# Fitting a nanobody to a greasy patch among charges

How do you cover a surface where leucine, methionine and proline sit beside aspartate, glutamate and arginine? Burying the oily side chains is favorable, but any charge that loses its water needs a new partner. This site on a BLUF domain-containing protein from Paracoccus poses that problem for a nanobody.

Target sequence: METAFFLYRSRTELTAKSGQCTDILNEARARNLDLDLTGYLHLEDGRFYQWLEGPAEPLALVRDMILRDPRHRNVEFLWQGDLPERLFDGWRMGFGTSHPGTLFDWVAERGVKVSDLQDFARGLRDFMLNALPTKSI

Starting nanobody: EVQLLESGGGEVQPGGSLRLSCAASGFTVSDAAMSWYRQAPGKQREWVSVIFRSGLTYFAESVKGRFTISRDNAKNTLYLQMSSLRAEDTAVYYCAKYPTNTKPTRPYWGQGTLVTVKP

Predicted structure:
């Protein structure tokens, strides 16, 4: 397996329109280009949800950077492991918000049990993949 | 062909200083993100510091404030300046170059240079 990944959620006071959120996106895209990472960032109801994937060593470095970033708190890693190939290839960082449809509505419609961490993590991944054609930037 | 050759390791007393060098060939050091990693006996390799193409640097918490990372484009060399060395800094130190967006996904690694901090 050459592609490692993780998925996390965190809390933030930022909104999609804030300058700091724009800074996060720009920084993530430049970092991901330099480190050969791809991923997707979703912001909804004061929470970030992020999938990152790529080579294991650079991914571990970014995991540490994420844990120390003061622009969010309460970082909880929901899922991590290895993939046979990238899921978000071509996306240095996709970005989505609760428009055109919320994560919460999407998982509810599919019967995803939010209290079951593994079930929620799978639902969240699928939500992000379904959002790929809706390029946020 | 990308090649990385570390040097500058050796024995040092606690509180001492060393500068590690990573001579690069096959690319320009300012055109890629580059890192130092280390591996202590019996442990997994861990990252120490990174310098991005922009020049922005970041450090593992265990070395922050004691180590600096830099590059010299004229010599095509990456450096790690280590100070206030401690026993837990004993490890083989590796230079790494991250691939570009059109290259293999794995970092390129040097052979490593041993740093031993002894009482």
């Amino acid at each position: 397996m050459e592609t490692a990944f993780f998925l996390y959620r965190s809390r933030t006071e930022l909104t999609a329109k804030s300058g700091q959120c724009t800074d996060i996106l720009n920084e993530a895209r430049a970092r991901n280009l330099d480190l050969d990472l791809t991923g997707y960032l979703h912001l909804e109801d004061g929470r970030f949800y992020q999938w990152l994937e790529g080579p294991a060593e650079p991914l571990a470095l970014v995991r540490d950077m994420i844990l120390r970033d003061p622009r969010h708190r309460n970082v909880e890693f929901l899922w991590q492991g290895d993939l046979p190939e990238r899921l978000f290839d071509g996306w240095r960082m996709g970005f989505g918000t609760s428009h055109p449809g919320t994560l919460f509505d999407w998982v509810a419609e599919r019967g995803v049990k939010v209290s079951d961490l593994q079930d929620f993590a799978r639902g969240l991944r699928d939500f992000m993949l379904n959002a790929l054609p809706t390029k946020s930037i | 062909e990308v090649q990385l050759l570390e040097s500058g390791g050796g024995e040092v007393q606690p509180g001492g200083s060393l500068r590690l060098s990573c001579a690069a060939s096959g690319f320009t050091v300012s055109d890629a993100a580059m890192s130092w990693y280390r591996q202590a006996p019996g442990k997994q390799r861990e990252w120490v510091s990174v310098i991005f193409r922009s020049g922005l640097t970041y450090f593992a918490e265990s070395v922050k404030g004691r180590f600096t990372i830099s590059r010299d484009n004229a010599k095509n060399t990456l450096y790690l300046q280590m100070s206030s060395l401690r026993a837990e800094d004993t490890a083989v130190y590796y230079c790494a170059k991250y691939p570009t967006n059109t290259k293999p996904t794995r970092p390129y690694w040097g052979q490593g240079t041993l740093v031993t901090v002894k009482p």

All structures and binding outcomes here are computed by a model, not measured. Residues are numbered sequentially along each chain, without an antibody numbering scheme. Each mutant is built from and compared with the working design, the best sequence up to that point.

## Mutant 1

Is p.Phe52Leu/p.Thr105Arg an upgrade or a downgrade for binding?

Result: A predicted downgrade.

In the binder's CDR2 loop, Phe52 rests against target Arg31, Asp34, Leu35 and Met65. In CDR3, Thr105 grazes target Asp36, Pro55 and Arg86. The mutant cannot be placed reliably, so lost ring packing and repulsion from Arg86 are only possible explanations.

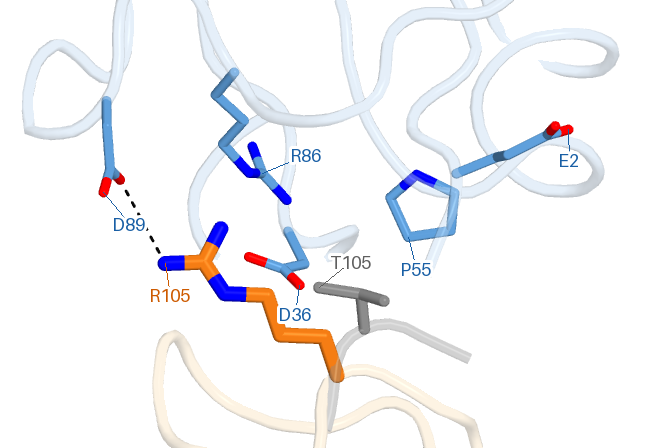
Binder p.Thr105Arg near target Asp36, Pro55 and Arg86, with the old side chain gray, the new one orange and target residues blue. These views use one predicted model apiece and draw its polar contacts as dashes; only those that persist from model to model count as bonds in the text.

## Mutant 2

Does p.Phe52Leu/p.Asn101Ser leave binding better or worse?

Result: Far worse, the model predicts.

The same ring is removed, while CDR3's Asn101, which only brushes target Leu33 and Arg92, is shortened. No dependable binding pose emerges, and the effects of the changes cannot be separated.

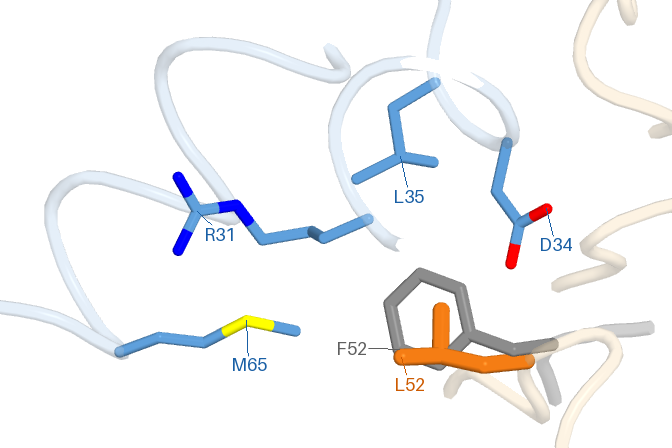
Binder p.Phe52Leu beside target Arg31, Asp34, Leu35 and Met65.

## Mutant 3

Is p.Arg53His/p.Lys103Asp/p.Pro107Arg a stronger binder?

Result: No, it is predicted to be much weaker.

CDR2's Arg53 holds target Asp34 through a salt bridge and a backbone hydrogen bond. Shorter, mostly neutral histidine is probably a poor substitute. In CDR3, Lys103 has no steady partner and Pro107 skims target Glu57 and Pro58, but both changes alter charge and may contribute. The mutant's placement is uncertain.

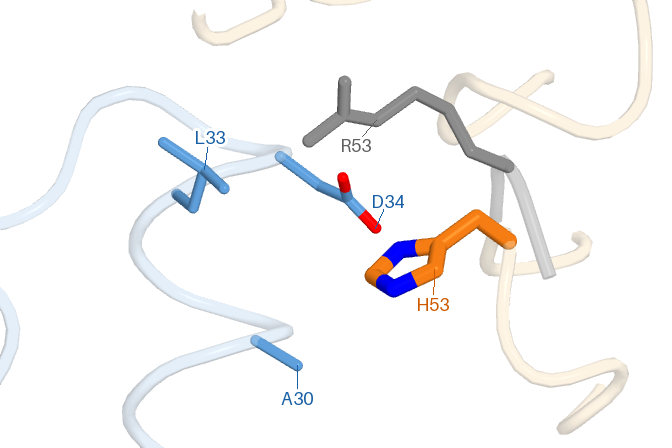
Binder p.Arg53His near target Ala30, Leu33 and Asp34.

## Mutant 4

If we introduce p.Phe52Leu/p.Arg53Lys/p.Tyr98Phe, should the binder improve?

Result: No, expect a steep decline.

Each swap looks mild: position 52 stays hydrophobic, 53 stays positive, and CDR3's 98 keeps the ring that lies against target Leu35 and Pro58. Yet the model finds no convincing complex, suggesting that shape and hydrogen bonding matter beyond chemical class.

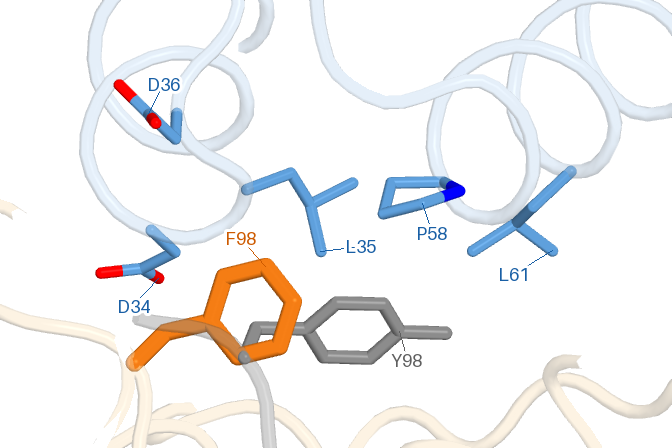
Binder p.Tyr98Phe near target Leu35, Pro58 and Leu61.

## Mutant 5

Is p.Arg53Tyr/p.Tyr58Val/p.Pro104Arg a step up or down?

Result: A large predicted step down.

The binder gives up the charge that pairs with target Asp34 and the CDR2 ring that covers target Met65. CDR3 also loses a rigid proline lightly touching target Asp36. With no trustworthy pose, any of these could be responsible.

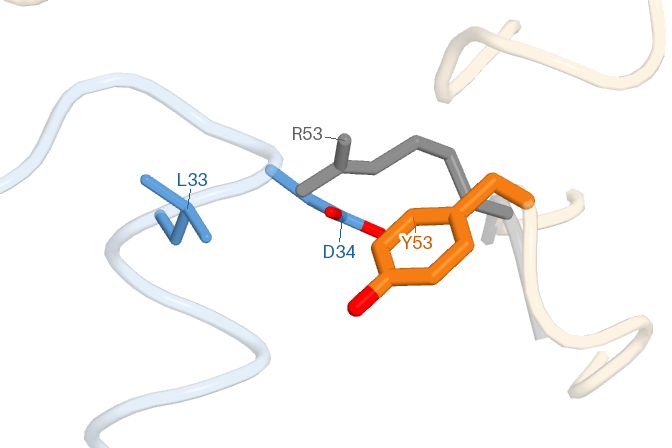
Binder p.Arg53Tyr, overlaid on the earlier pose, beside target Leu33 and Asp34.

## Mutant 6

Is binding better or worse with p.Phe52Leu/p.Tyr98Phe/p.Thr105Lys?

Result: Much worse in the model.

Binder Arg53 is intact here, but that does not offset losing the Phe52 ring and Tyr98 hydroxyl while adding a positive charge at 105, a position near target Arg86. The new contacts are too uncertain to read.

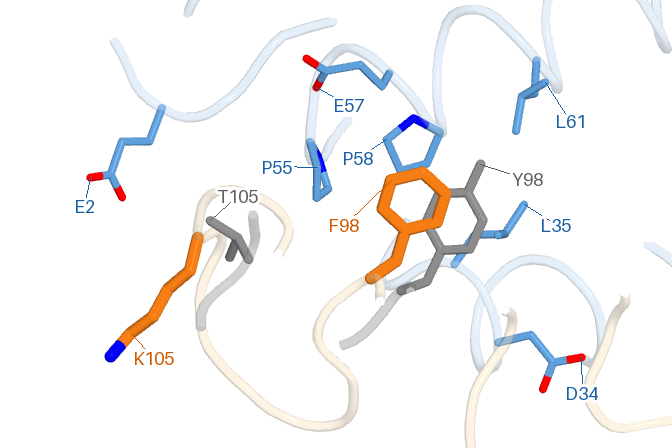
Binder p.Tyr98Phe/p.Thr105Lys near target Glu2, Leu35, Pro55 and Pro58.

## Mutant 7

Does p.Val50Ile/p.Thr105Tyr make a stronger binder?

Result: Yes, stronger by prediction.

In CDR2, Ile50 meets target Leu61 as valine does, with an extra carbon. Tyr105 lies against target Asp36, Pro55 and Pro58, a surface threonine hardly reaches. At target Glu57, a hydrogen bond from binder Tyr37 replaces packing by Trp109. The ring's reach plausibly helps, though neither change is isolated. Both enter the working design.

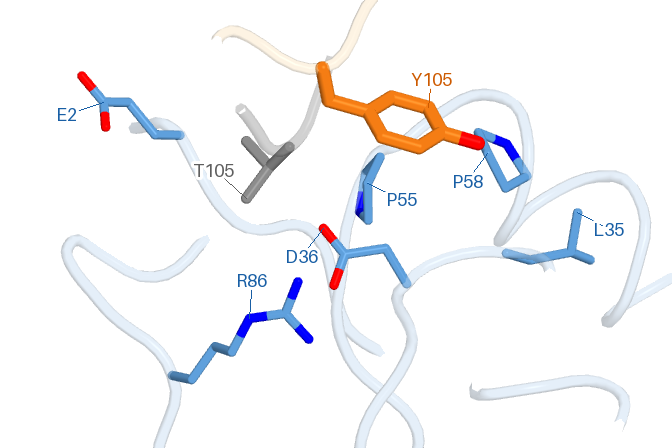
Binder p.Thr105Tyr near target Asp36, Pro55, Pro58 and Arg86.

## Mutant 8

Should we expect p.Ile50Val/p.Phe52Leu to improve binding?

Result: No, expect a large drop.

Both CDR2 side chains shrink where they cover target Leu35, Leu61 and Met65. The mutant has no well-defined placement, but an underfilled hydrophobic patch is a reasonable guess.

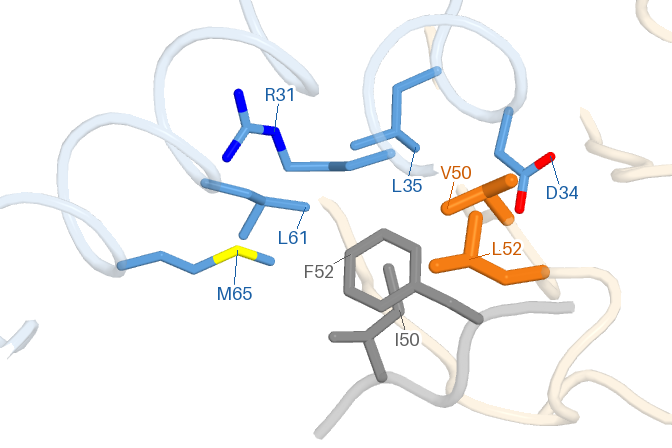
Binder p.Ile50Val/p.Phe52Leu near target Leu35, Leu61 and Met65.

## Mutant 9

Is p.Tyr58Met an upgrade or a downgrade?

Result: A major predicted downgrade.

Methionine still touches target Met65, but contacts shift around it. Binder Ile50 loses target Leu61, binder Phe52 loses Met65, and binder Tyr37 loses its hydrogen bond. Fresh contacts from binder Trp47, Leu56 and Pro107 do not compensate. The rigid tyrosine may seat CDR2 in a way that a flexible chain cannot.

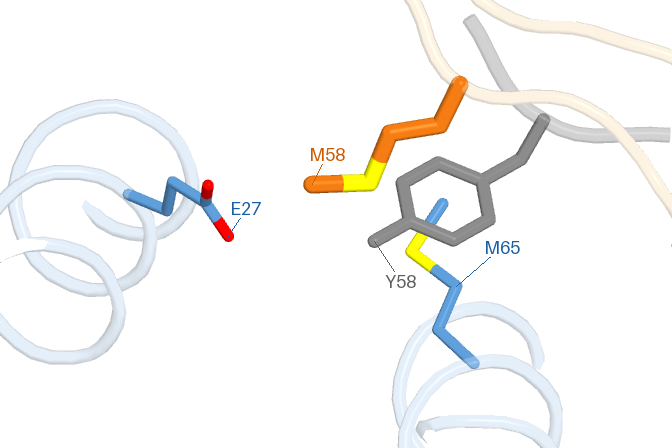
Binder p.Tyr58Met near target Glu27 and Met65.

## Mutant 10

Does p.Phe52Leu alone leave binding better or worse?

Result: Worse, as modelled.

Leucine keeps target Arg31 and Asp34 but misses the hydrophobic Leu35 and Met65. Binder Ile50 and Arg53 also lose their packing against target Leu61 and Leu33, respectively. This isolates a cost at position 52, where the broad phenyl ring seems needed to span the patch.

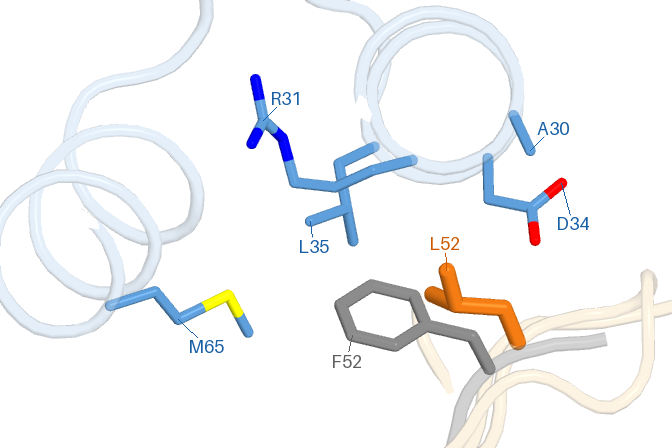
Binder p.Phe52Leu among target Arg31, Asp34, Leu35 and Met65.

## Mutant 11

Is p.Leu56Ser/p.Thr102Ser/p.Pro104Arg a stronger binder?

Result: Yes, it is predicted to be stronger.

None of the old residues has a steady target contact in the working design. Afterward, CDR3's Ser102 hydrogen-bonds to target Asp36, while Arg104 and CDR2's Ser56 remain unengaged. Binder Tyr105 trades target Pro58 for Met1, Glu2 and a hydrogen bond to Thr3, and binder Tyr37 releases target Glu57. CDR3 may be settling more snugly, though no single change can take credit. All three are kept.

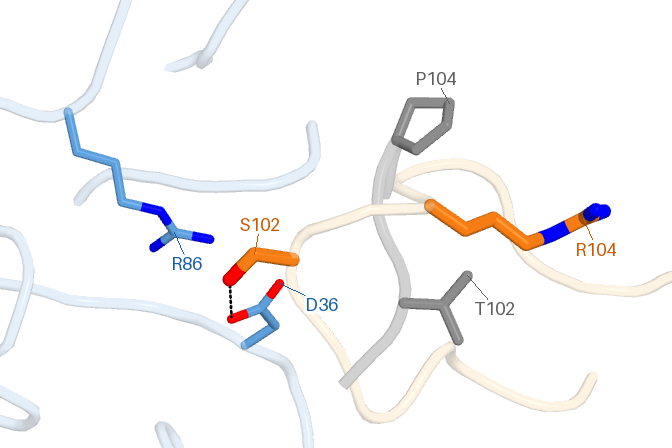
Binder p.Thr102Ser/p.Pro104Arg near target Asp36 and Arg86, with the old binder overlaid on the new pose.

## Mutant 12

If we introduce p.Phe52His/p.Phe59Thr, should binding improve?

Result: No, expect a sharp decline.

Histidine offers a smaller, polar ring to target Leu35 and Met65, probably a poor match. CDR2's Phe59 makes a backbone hydrogen bond to target Arg68, which threonine might disturb indirectly. No reliable pose is available to settle which matters.

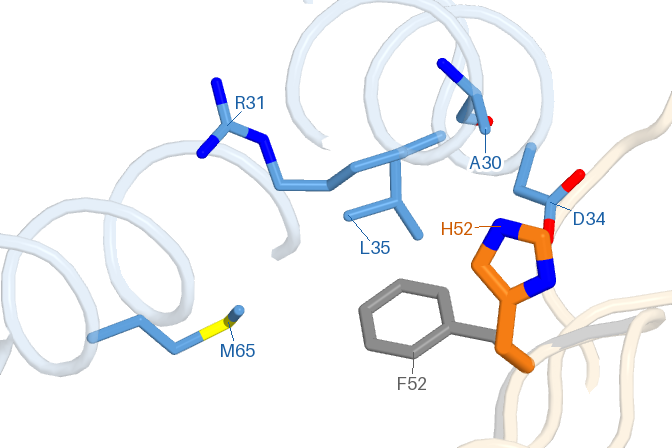
Binder p.Phe52His, overlaid on the earlier pose, near target Arg31, Leu35 and Met65.

## Mutant 13

Is p.Ser35Phe a step up or down for binding?

Result: A predicted step down.

CDR1's Ser35 scarcely reaches target Leu61. Phenylalanine contacts target Leu35, but binder Tyr98 leaves that leucine and hydrogen-bonds to target Glu57. Binder Tyr105 and Pro107 lose packing against target Gly54 and Glu57, respectively. The added bulk appears to displace useful neighbors.

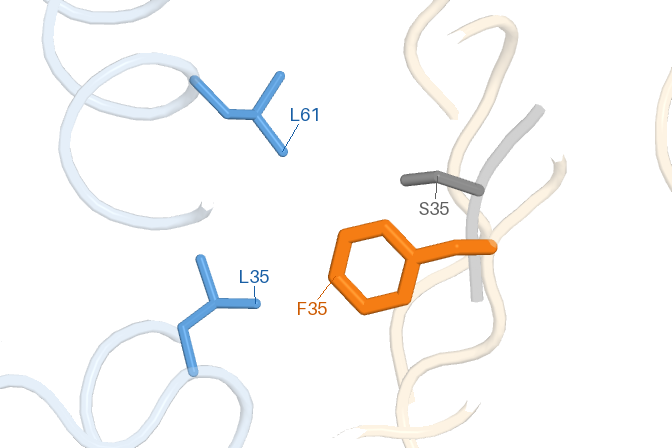
Binder p.Ser35Phe near target Leu35 and Leu61.

## Mutant 14

Does p.Arg106Ser make a stronger binder?

Result: Yes, computed binding is stronger.

Neither residue at this CDR3 position touches the target consistently, so the contacts do not explain the gain. Ser106 joins the working design.

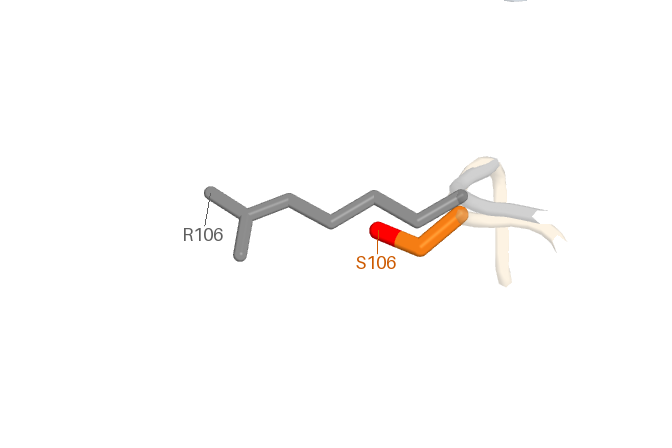
Binder p.Arg106Ser, with no target residue close enough to draw.

## Mutant 15

Should p.Phe52Asp/p.Lys103Val improve the binder?

Result: No, expect much weaker binding.

Binder Lys103 has no lasting contact to lose. Aspartate at 52 would put a negative charge beside target Asp34 and against oily Leu35 and Met65. That is the likelier culprit, although the changes come together and the pose is unresolved.

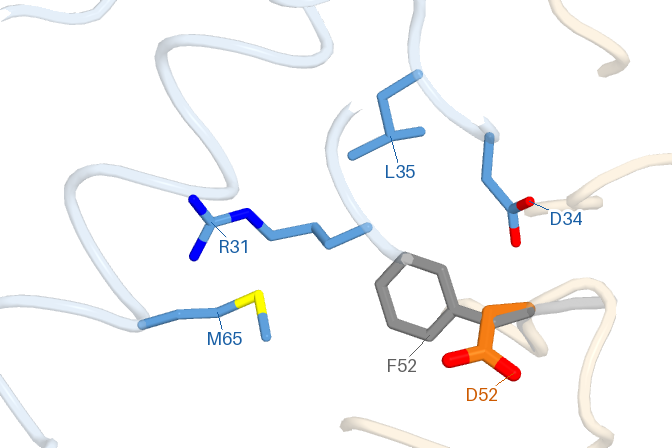
Binder p.Phe52Asp, overlaid on the earlier pose, near target Asp34, Leu35 and Met65.

## Mutant 16

Is p.Tyr105Lys an upgrade or a downgrade?

Result: A downgrade in the model.

Binder Tyr105 nestles against target Met1, Glu2, Thr3, Gly54 and Pro55, hydrogen-bonding to Thr3 and Arg86. Lysine gives these up and sits near the like-charged Arg86, while binder Ser102 loses its bond to target Asp36. Lost packing and repulsion probably both contribute.

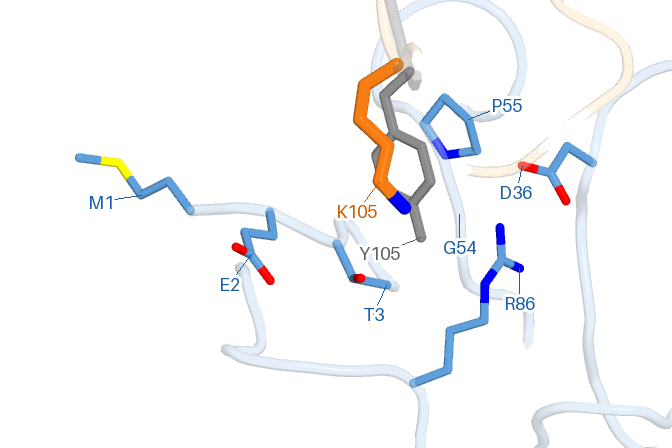
Binder p.Tyr105Lys near target Thr3, Asp36, Pro55 and Arg86.

## What this target wants

The best design is mutant 14, carrying p.Val50Ile/p.Leu56Ser/p.Thr102Ser/p.Pro104Arg/p.Thr105Tyr/p.Arg106Ser. It is predicted to bind far better than the start, with a confidently modelled interface.

Final sequence: EVQLLESGGGEVQPGGSLRLSCAASGFTVSDAAMSWYRQAPGKQREWVSIIFRSGSTYFAESVKGRFTISRDNAKNTLYLQMSSLRAEDTAVYYCAKYPTNSKRYSPYWGQGTLVTVKP

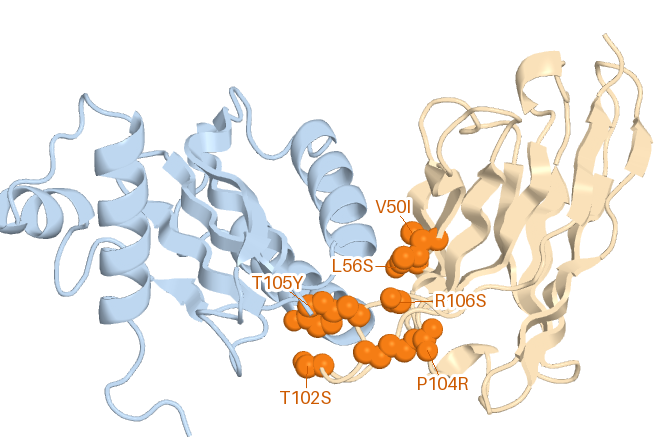
The final complex, with the target pale blue, the binder pale orange and side chains that differ from the start as orange spheres.

The predictions favor aromatic cover for the hydrophobic patch: binder Phe52, Tyr58 and Tyr98 across target Leu35, Met65 and Pro58, with binder Trp47 and Ile50 against target Leu61. Binder Tyr105 extends the interface to the target's N-terminus, offering both a ring and a hydroxyl. Single changes directly support the choices at 52, 58 and 105.

Around that patch, the favored design gives charges a partner. Binder Arg53 pairs with target Asp34, binder Ser102 bonds to target Asp36, and binder Glu61, Tyr58 and the Phe59 backbone engage target Arg68. Serine is also preferred to arginine at binder position 106, for reasons that remain unclear.

In the binder, the predictions argue against smaller or polar residues at 52, methionine at 58, a bulky ring at 35 and positive charge at 105. Replacing Arg53 also looks risky, though it is only tested alongside other changes.